# A minibinder against a sigma factor's helical face

A tryptophan, flanked by leucine and phenylalanine side chains, marked the binding site on this target, an RNA polymerase sigma factor 70 region 4 type 2 domain-containing protein from the Patescibacteria group. All structures and binding effects described here were predicted by computer, and none was measured at the bench.

Target sequence: MQNTLRDKLLLYRVKSRKDPEAFGKIYDVYASRIYRFLYFKVPSVEEAQDLTSDTFLRLWQYLQEGKPVKNLGALTYQIARNLAIDYYRSRAERTQPPAEESLENLADSRGLRAIESHLEVGAILQALQLLKDEYREAIILRYVDELSPAEIATVLGKSRGNVRVIVHRAVEALRMVLKEKG

Starting binder, 91 residues: MKRFIKKLLKVLKKEIKKKDDPVVQSAEKKLERILRNNPDGSVSGWREVMVILIQLSIALRESGEFSVLQKIARAFPGENGKEELKKILKI

Computed backbone of the complex, before any changes:
């Protein structure tokens, strides 16, 4: 999936005219989704918020460097994912996500209901926390944030074929967990 | 974020040579308003601060106030954020 018309217009304003208000609009489009993605990767709300702001500072820098942008959304997720990896390297600590207090604040996701339409979204989200990071990440990208396999491939640095396999396995793992809880 | 906004305001008020710059004056007013409203670190709270930082970086770089930009970068919370802000400011 290539850039939407909106993204193309915003990219032109940011890259060619260094327009901070256009960048604010890019932030409006992606920031809540980036926060949600990071929330599942780091130990606290504060760290997810900080890495979200870091993501957009890095995105601004990237856009000023003049490099082509094939897909703004995928680039933004790739930056966020890389910062989360660096977060753990710099801490030299492997840590679990915090006890979930605010999953219900992360929204009633219509994409997750497509996996199991007969279950409450909350039950699906609880089961999602039991999956390994690779599978949880794939489900969030595909069904919560509705990225295409091509976009996910860019985010993960994998082939589209590998992404299709990972997503399939992630859904099967989630269904197994949901069957065991149900 | 509240602590960062306080540090940013101190730098803008004490260190800038071109205090009459409309971008700087607008940024100070907006930051003071945000501070009065007891800001948090939420996505929505950071939105306006992010735009202000970008506007300031453009204006301060254009006016040659690179030492101020360095002080702004040092005030930013988190090590990853400091490094990205330094790259944006080219310092």
């Amino acid at each position: 999936m290539q850039n939407t018309l909106r993204d193309k217009l915003l990219l032109y304003r940011v890259k060619s005219r260094k327009d901070p208000e256009a960048f604010g609009k890019i932030y409006d489009v992606y920031a809540s989704r980036i926060y949600r993605f990071l929330y599942f990767k780091v130990p606290s709300v504060e760290e997810a918020q900080d890495l979200t702001s870091d993501t957009f500072l890095r995105l601004w820098q990237y856009l000023q460097e003049g490099k082509p942008v094939k897909n703004l959304g995928a680039l933004t997720y790739q930056i966020a994912r890389n910062l989360a990896i660096d977060y753990y390297r710099s801490r030299a600590e492997r840590t679990q996500p915090p006890a979930e207090e605010s999953l219900e604040n992360l929204a009633d996701s219509r994409g997750l209901r497509a996996i199991e339409s007969h279950l409450e979204v909350g039950a699906i989200l609880q089961a999602l926390q039991l999956l390994k990071d690779e599978y949880r990440e794939a489900i969030i990208l595909r069904y919560v944030d509705e990225l295409s396999p091509a976009e996910i491939a860019t985010v993960l640095g994998k082939s589209r074929g590998n992404v299709r396999v990972i997503v399939h396995r992630a859904v099967e793992a989630l269904r197994m967990v949901l069957k065991e809880k149900g | 974020m509240k602590r960062f906004i306080k540090k940013l305001l101190k730098v803008l008020k004490k260190e800038i040579k071109k205090k009459d710059d409309p971008v700087v004056q607008s940024a100070e007013k907006k930051l003071e308003r945000i501070l009065r409203n007891n800001p948090d670190g939420s996505v929505s709270g950071w939105r306006e601060v992010m735009v202000i930082l970008i506007q300031l970086s453009i204006a301060l770089r254009e006016s040659g106030e690179f030492s101020v930009l360095q002080k702004i970068a040092r005030a930013f919370p988190g090590e990853n954020g400091k490094e990205e802000l330094k790259k944006i400011l080219k310092i």

That tryptophan was the target's W60. The binder's helix 3 ran from V43, beside the target's Y27, to I58, against the target's K18, P20 and W60. Its helix 5 lay by the target's R58 and Q61. Each trial made swaps in the incumbent, the best binder up to that point.

## The rim of the interface

Trial 1 combined K14→E in helix 1 with P77→K in a loop, and came out behind in the prediction. Neither position held a steady contact with the target before or after, so the contacts left the loss unexplained.

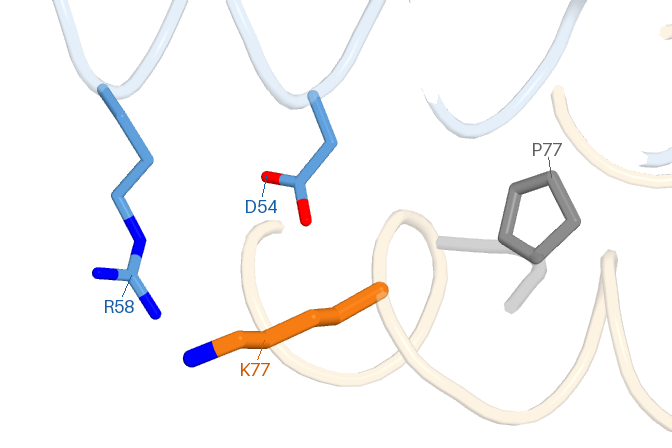
P77→K near the target's D54 and R58, with the old side chain gray, the new one orange and target residues blue. Throughout, dashed lines are the polar contacts of just the one model drawn; the description keeps to bonds found in a majority of the models.

Trial 2 made the loop swaps S42→D and F76→V, and scored below the incumbent. Position 42 still only grazed the target's Q49, and the smaller valine still met the target's L57. The pose shifted, however. The binder's W46 gained a hydrogen bond to the target's S53, while its V43 and I58 left the target's A31 and W60, respectively. The lost nonpolar packing may have outweighed the new bond.

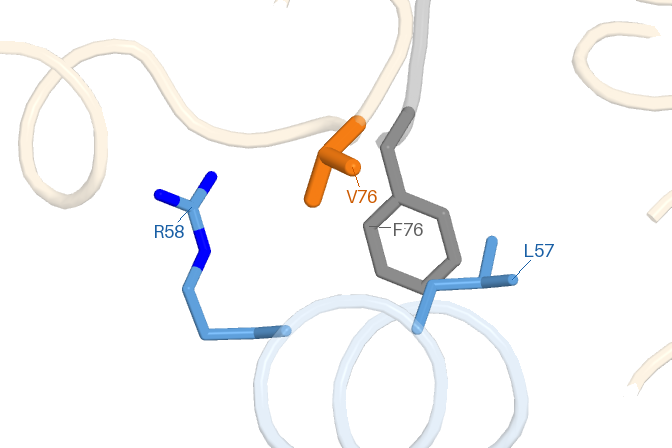
F76→V with the target's L57 and R58.

## Helices 3 and 5 across the site

In trial 3, R47→N in helix 3, with G81→N and K87→Y in helix 5, was predicted to impair binding severely. The binder's R47 had formed salt bridges with the target's E21 and D28, hydrogen-bonded to the backbone of G24, and lain against G24 and Y27. Asparagine has neither that reach nor that charge. Position 81 had made no steady contact, and K87 had rested on the target's Q61. No reliable pose emerged, leaving the arginine's loss a suspect only.

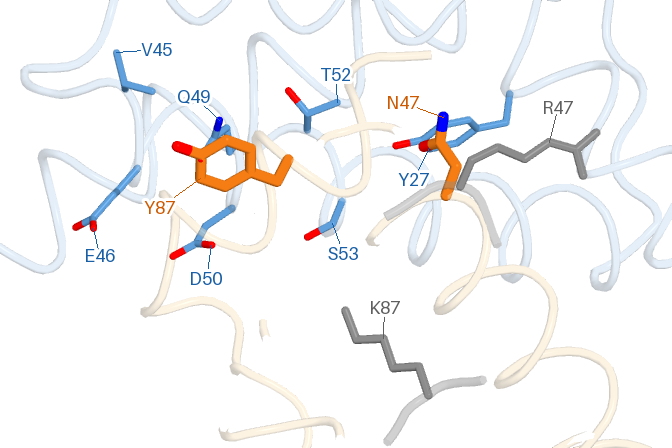
R47→N and K87→Y overlaid on the earlier pose, with target residues including Y27, Q49 and D50.

Trial 4 brought together W46→A, I58→N and I88→L, and ranked lower. The binder's W46 had covered the target's S53, its I58 the patch around P20, and its I88 the target's Q61. Removing a large ring and making a nonpolar contact polar could both have been costly, but the variant's placement was too uncertain to tell.

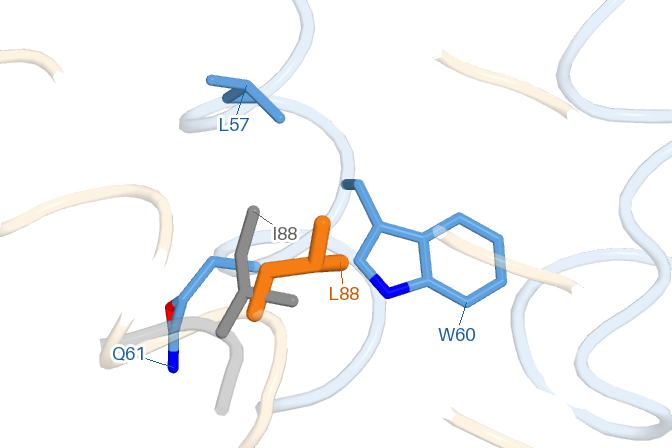
I88→L with the target's L57, W60 and Q61.

Predicted affinity increased in trial 5, which paired E84→K with I88→L in helix 5. The binder's E84 had formed a salt bridge with the target's R58, whereas the lysine lay against the target's acidic D54. Position 88 gave up its packing and backbone hydrogen bond at the target's Q61 and settled on L57 and W60, a natural surface for leucine. As the pose shifted, the binder's M50 and I58 lost touch with the target's S53 and W60, respectively. Either swap could have supplied the gain, and both were carried forward.

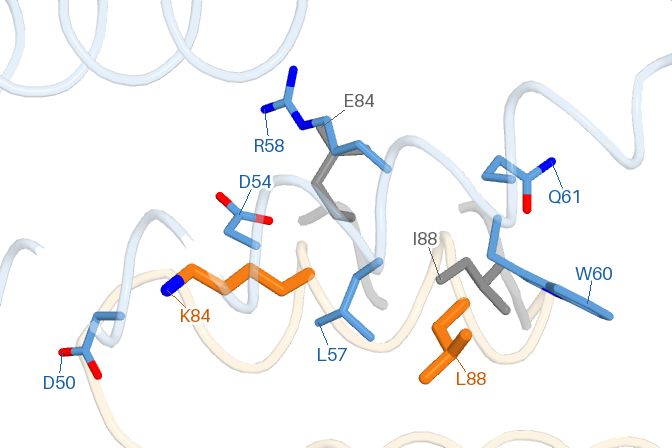
E84→K and I88→L among the target's D54, L57, R58, W60 and Q61.

## The acidic patch and its aromatic neighbors

Trial 6, with D40→E, R47→Y and L88→A, fell far behind in the prediction and gave no dependable pose. The binder's loop residue D40 had held no steady contact, while alanine shortened the side chain facing the target's L57 and W60. Tyrosine at 47 offered bulk but no positive charge for the target's E21 and D28, a plausible source of the damage.

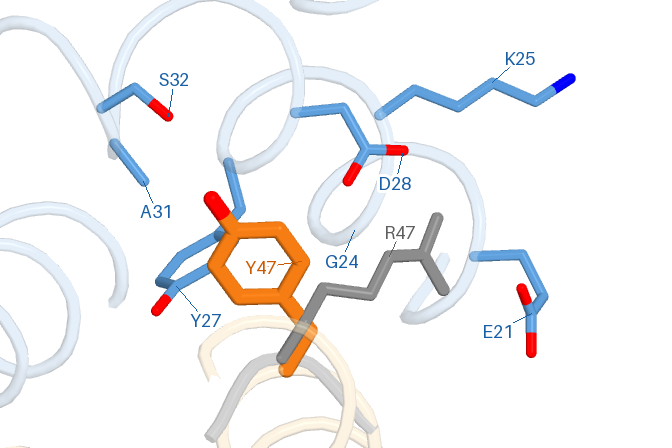
R47→Y overlaid on the earlier pose, near the target's E21, G24, Y27 and D28.

With M50→F, F76→L and K90→N, trial 7 scored far below the incumbent. The binder's M50 had nestled among the target's F23, Y27 and F56, whereas F76 now had no steady contact and K90 only brushed the target's Q64. A rigid ring may not have fitted where flexible methionine did, although no trustworthy pose was available to confirm it.

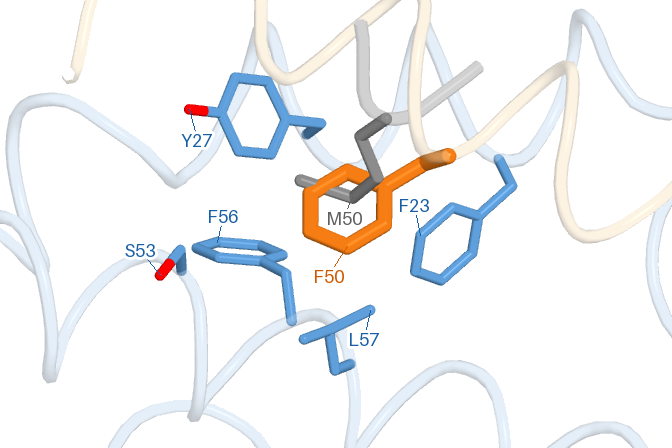
M50→F with the target's F23, Y27, S53, F56 and L57.

Trial 8 introduced R47→M, L88→M and K90→M. Predicted affinity decreased sharply, and the binder could not be placed with confidence. At 88 and 90, methionine replaced a contact with the target's L57 and W60 and a faint one with Q64. At 47 it could mimic arginine's greasy stem but not its charged, hydrogen-bonding tip, suggesting that length alone was insufficient.

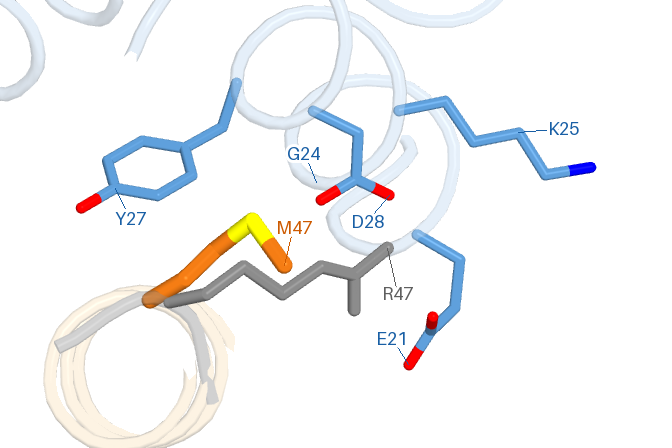
R47→M overlaid on the earlier pose, beside the target's E21, G24, K25, Y27 and D28.

## The binder's tail near the target's Q61

Trial 9 made K87→S, L88→A and K90→L, and ranked higher. Serine had no steady contact, but it removed a positive charge from beside the target's R58, which may have relieved repulsion. Alanine left the target's L57 and W60 and only skimmed Q61, while L90 held no steady contact. Elsewhere, the binder's I58 gained the target's P20 and its M50 lost the target's F56. All three swaps were kept. A large side chain at 88 thus appeared dispensable, casting more suspicion on R47→Y in trial 6.

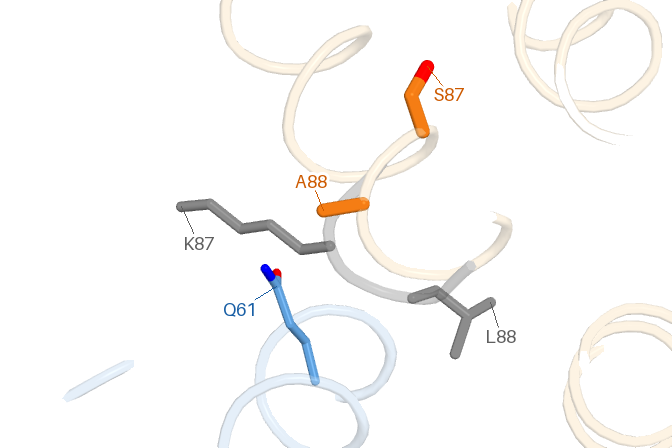
L88→A and K87→S with the target's Q61.

## The length of helix 3

R47→E and V51→I, in trial 10, were predicted to impair binding greatly. Isoleucine added a little bulk where the binder's V51 had met the target's P20. Glutamate reversed the charge facing the target's E21 and D28, and repulsion seemed the likelier cause, though no credible pose was obtained.

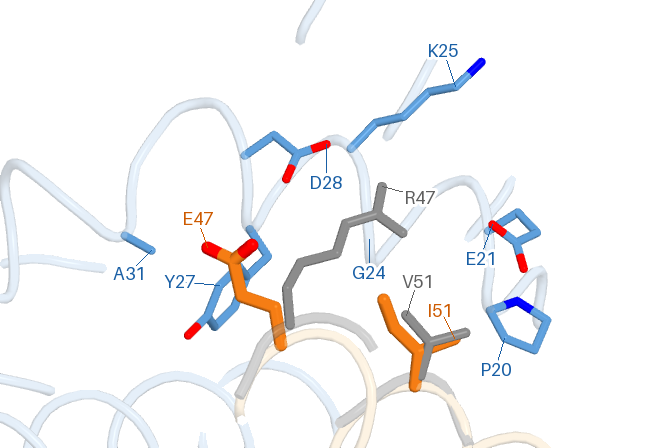
R47→E and V51→I overlaid on the earlier pose, with target residues including P20, E21 and D28.

Trial 11 combined W46→V, I58→L and K82→Y, and scored about level with the incumbent, which was retained. Valine only grazed the target's S53 and Y27, leucine kept K18 and P20 but not W60, and tyrosine lost the lysine's faint contact with L51 and D54. The binder's M50 regained the target's F56, while its V43 left the target's A31 and Y35. Smaller nonpolar residues could evidently serve at 46, at least in this combination.

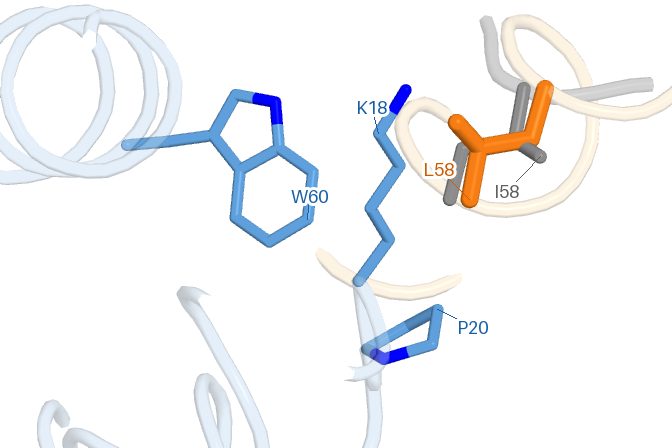
I58→L with the target's K18, P20 and W60.

In trial 12, W46→Y and Q55→D came out behind in the prediction. Tyrosine reached beyond the target's S53 to Y27 and Q49 and hydrogen-bonded to D50, while aspartate kept glutamine's contact with the target's P20. The added contacts did not explain the decline. One possibility was that a negative charge suited the neighborhood of the target's P20 and E21 poorly.

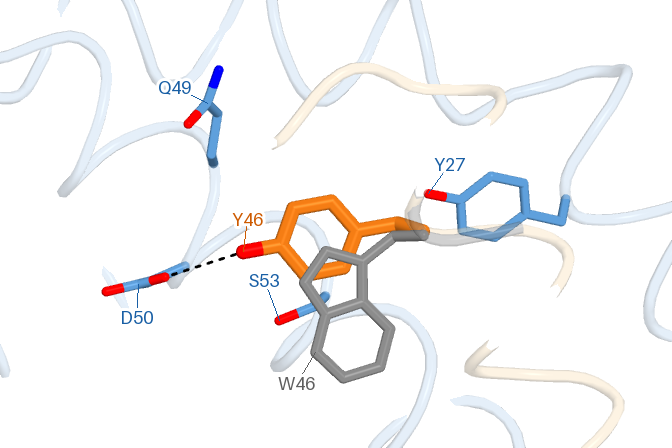
W46→Y with the target's Y27, Q49, D50 and S53.

## The periphery and the nonpolar center

Trial 13 made S63→K in helix 3 and G78→D in a loop, and was predicted to improve binding. Neither position had a steady target contact before or after. Elsewhere, the binder's W46 gained the target's L57, its A88 formed a backbone hydrogen bond to the target's W60, and its L90 settled on the target's Q61. The benefit was presumably indirect, and both swaps entered the incumbent.

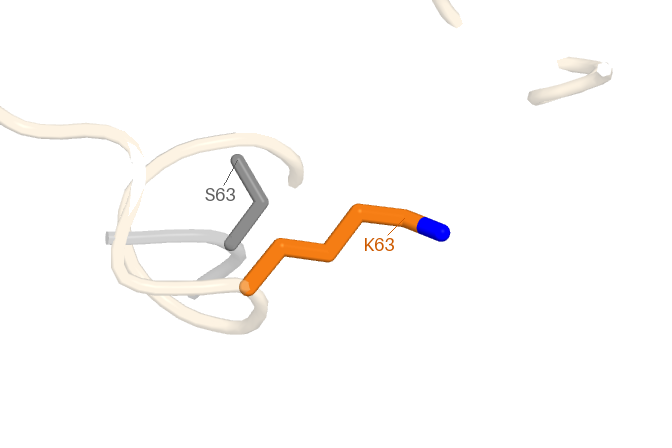
S63→K, with no target residue close enough to be drawn.

Trial 14, comprising W46→P, L85→V and S87→I, ranked far lower. The binder's W46 had spanned the target's Y27, S53 and L57, but proline only brushed Y27 and S53. In a shifted pose, V85 engaged the target's D54, L57, R58 and Q61, where leucine had only grazed L57, and I87 had no steady contact. Despite other gains, the binder's V43 lost its backbone hydrogen bond to the target's Y27 and its packing on Y27 and A31. Proline lacks a backbone NH and may have distorted that end of helix 3.

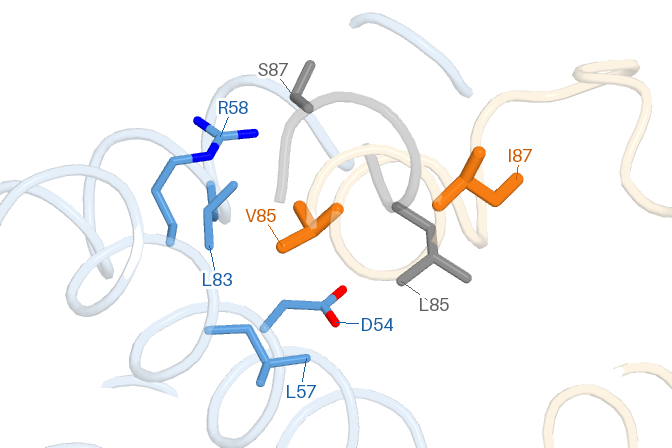
L85→V and S87→I with the target's D54, L57, R58 and L83.

Predicted affinity decreased steeply with I54→T and Q55→R in trial 15, and no convincing pose remained. The binder's I54 had sat among the target's P20, F23 and W60, with its Q55 also on P20. A smaller, polar threonine probably suited this greasy patch badly, though the new arginine could have contributed.

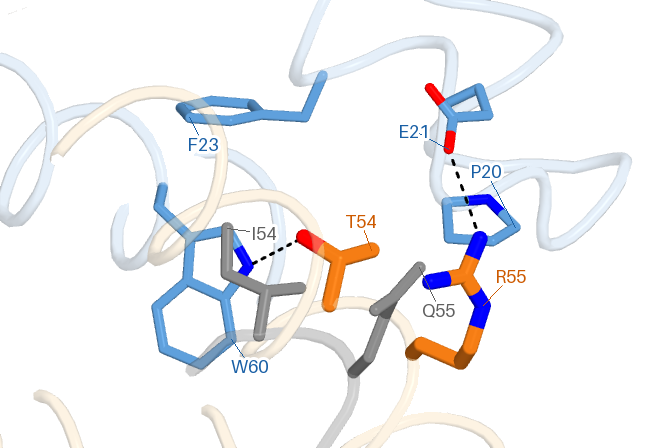
I54→T and Q55→R with the target's P20, E21, F23 and W60.

## The interface as a whole

The best design came from trial 13. It carried S63→K, G78→D, E84→K, K87→S, I88→A and K90→L, had a confidently modelled interface, and scored far above the starting binder in the prediction.

Final binder: MKRFIKKLLKVLKKEIKKKDDPVVQSAEKKLERILRNNPDGSVSGWREVMVILIQLSIALREKGEFSVLQKIARAFPDENGKEKLKSALLI

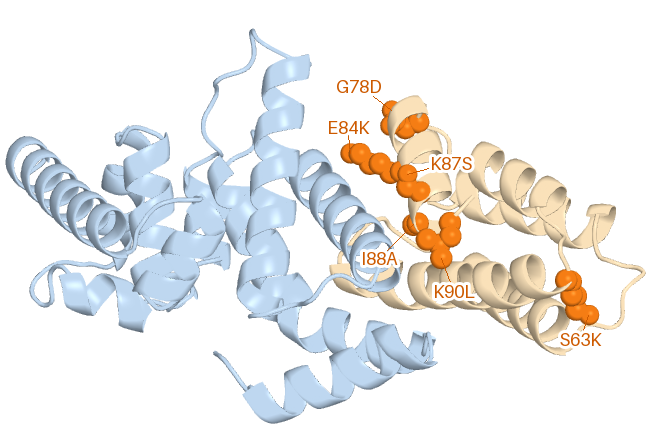
The final complex, with the target pale blue, the binder pale orange and side chains that differ from the start as orange spheres.

The predictions favored keeping the contact face of helix 3, although no swap was tested alone. Above all, they favored arginine at binder position 47, opposite the target's G24, Y27 and D28, since every variant lacking it ranked far lower. Around it, they favored nonpolar binder side chains: V43 on the target's Y27, flexible M50 on F23 and Y27, and V51, I54 and I58 on the patch formed by P20 and W60. Binder position 46 accepted tryptophan or valine.

Near the binder's tail, the preferred combination had K84 in a salt bridge with the target's D54, an uncharged residue at 87, a small A88 with its backbone bonded to the target's W60, and L90 on the target's Q61 and Q64. The predictions argued, with each swap's share uncertain, against proline at binder position 46, a rigid ring at 50, polar replacements at 54 or 58, and either charge at 55.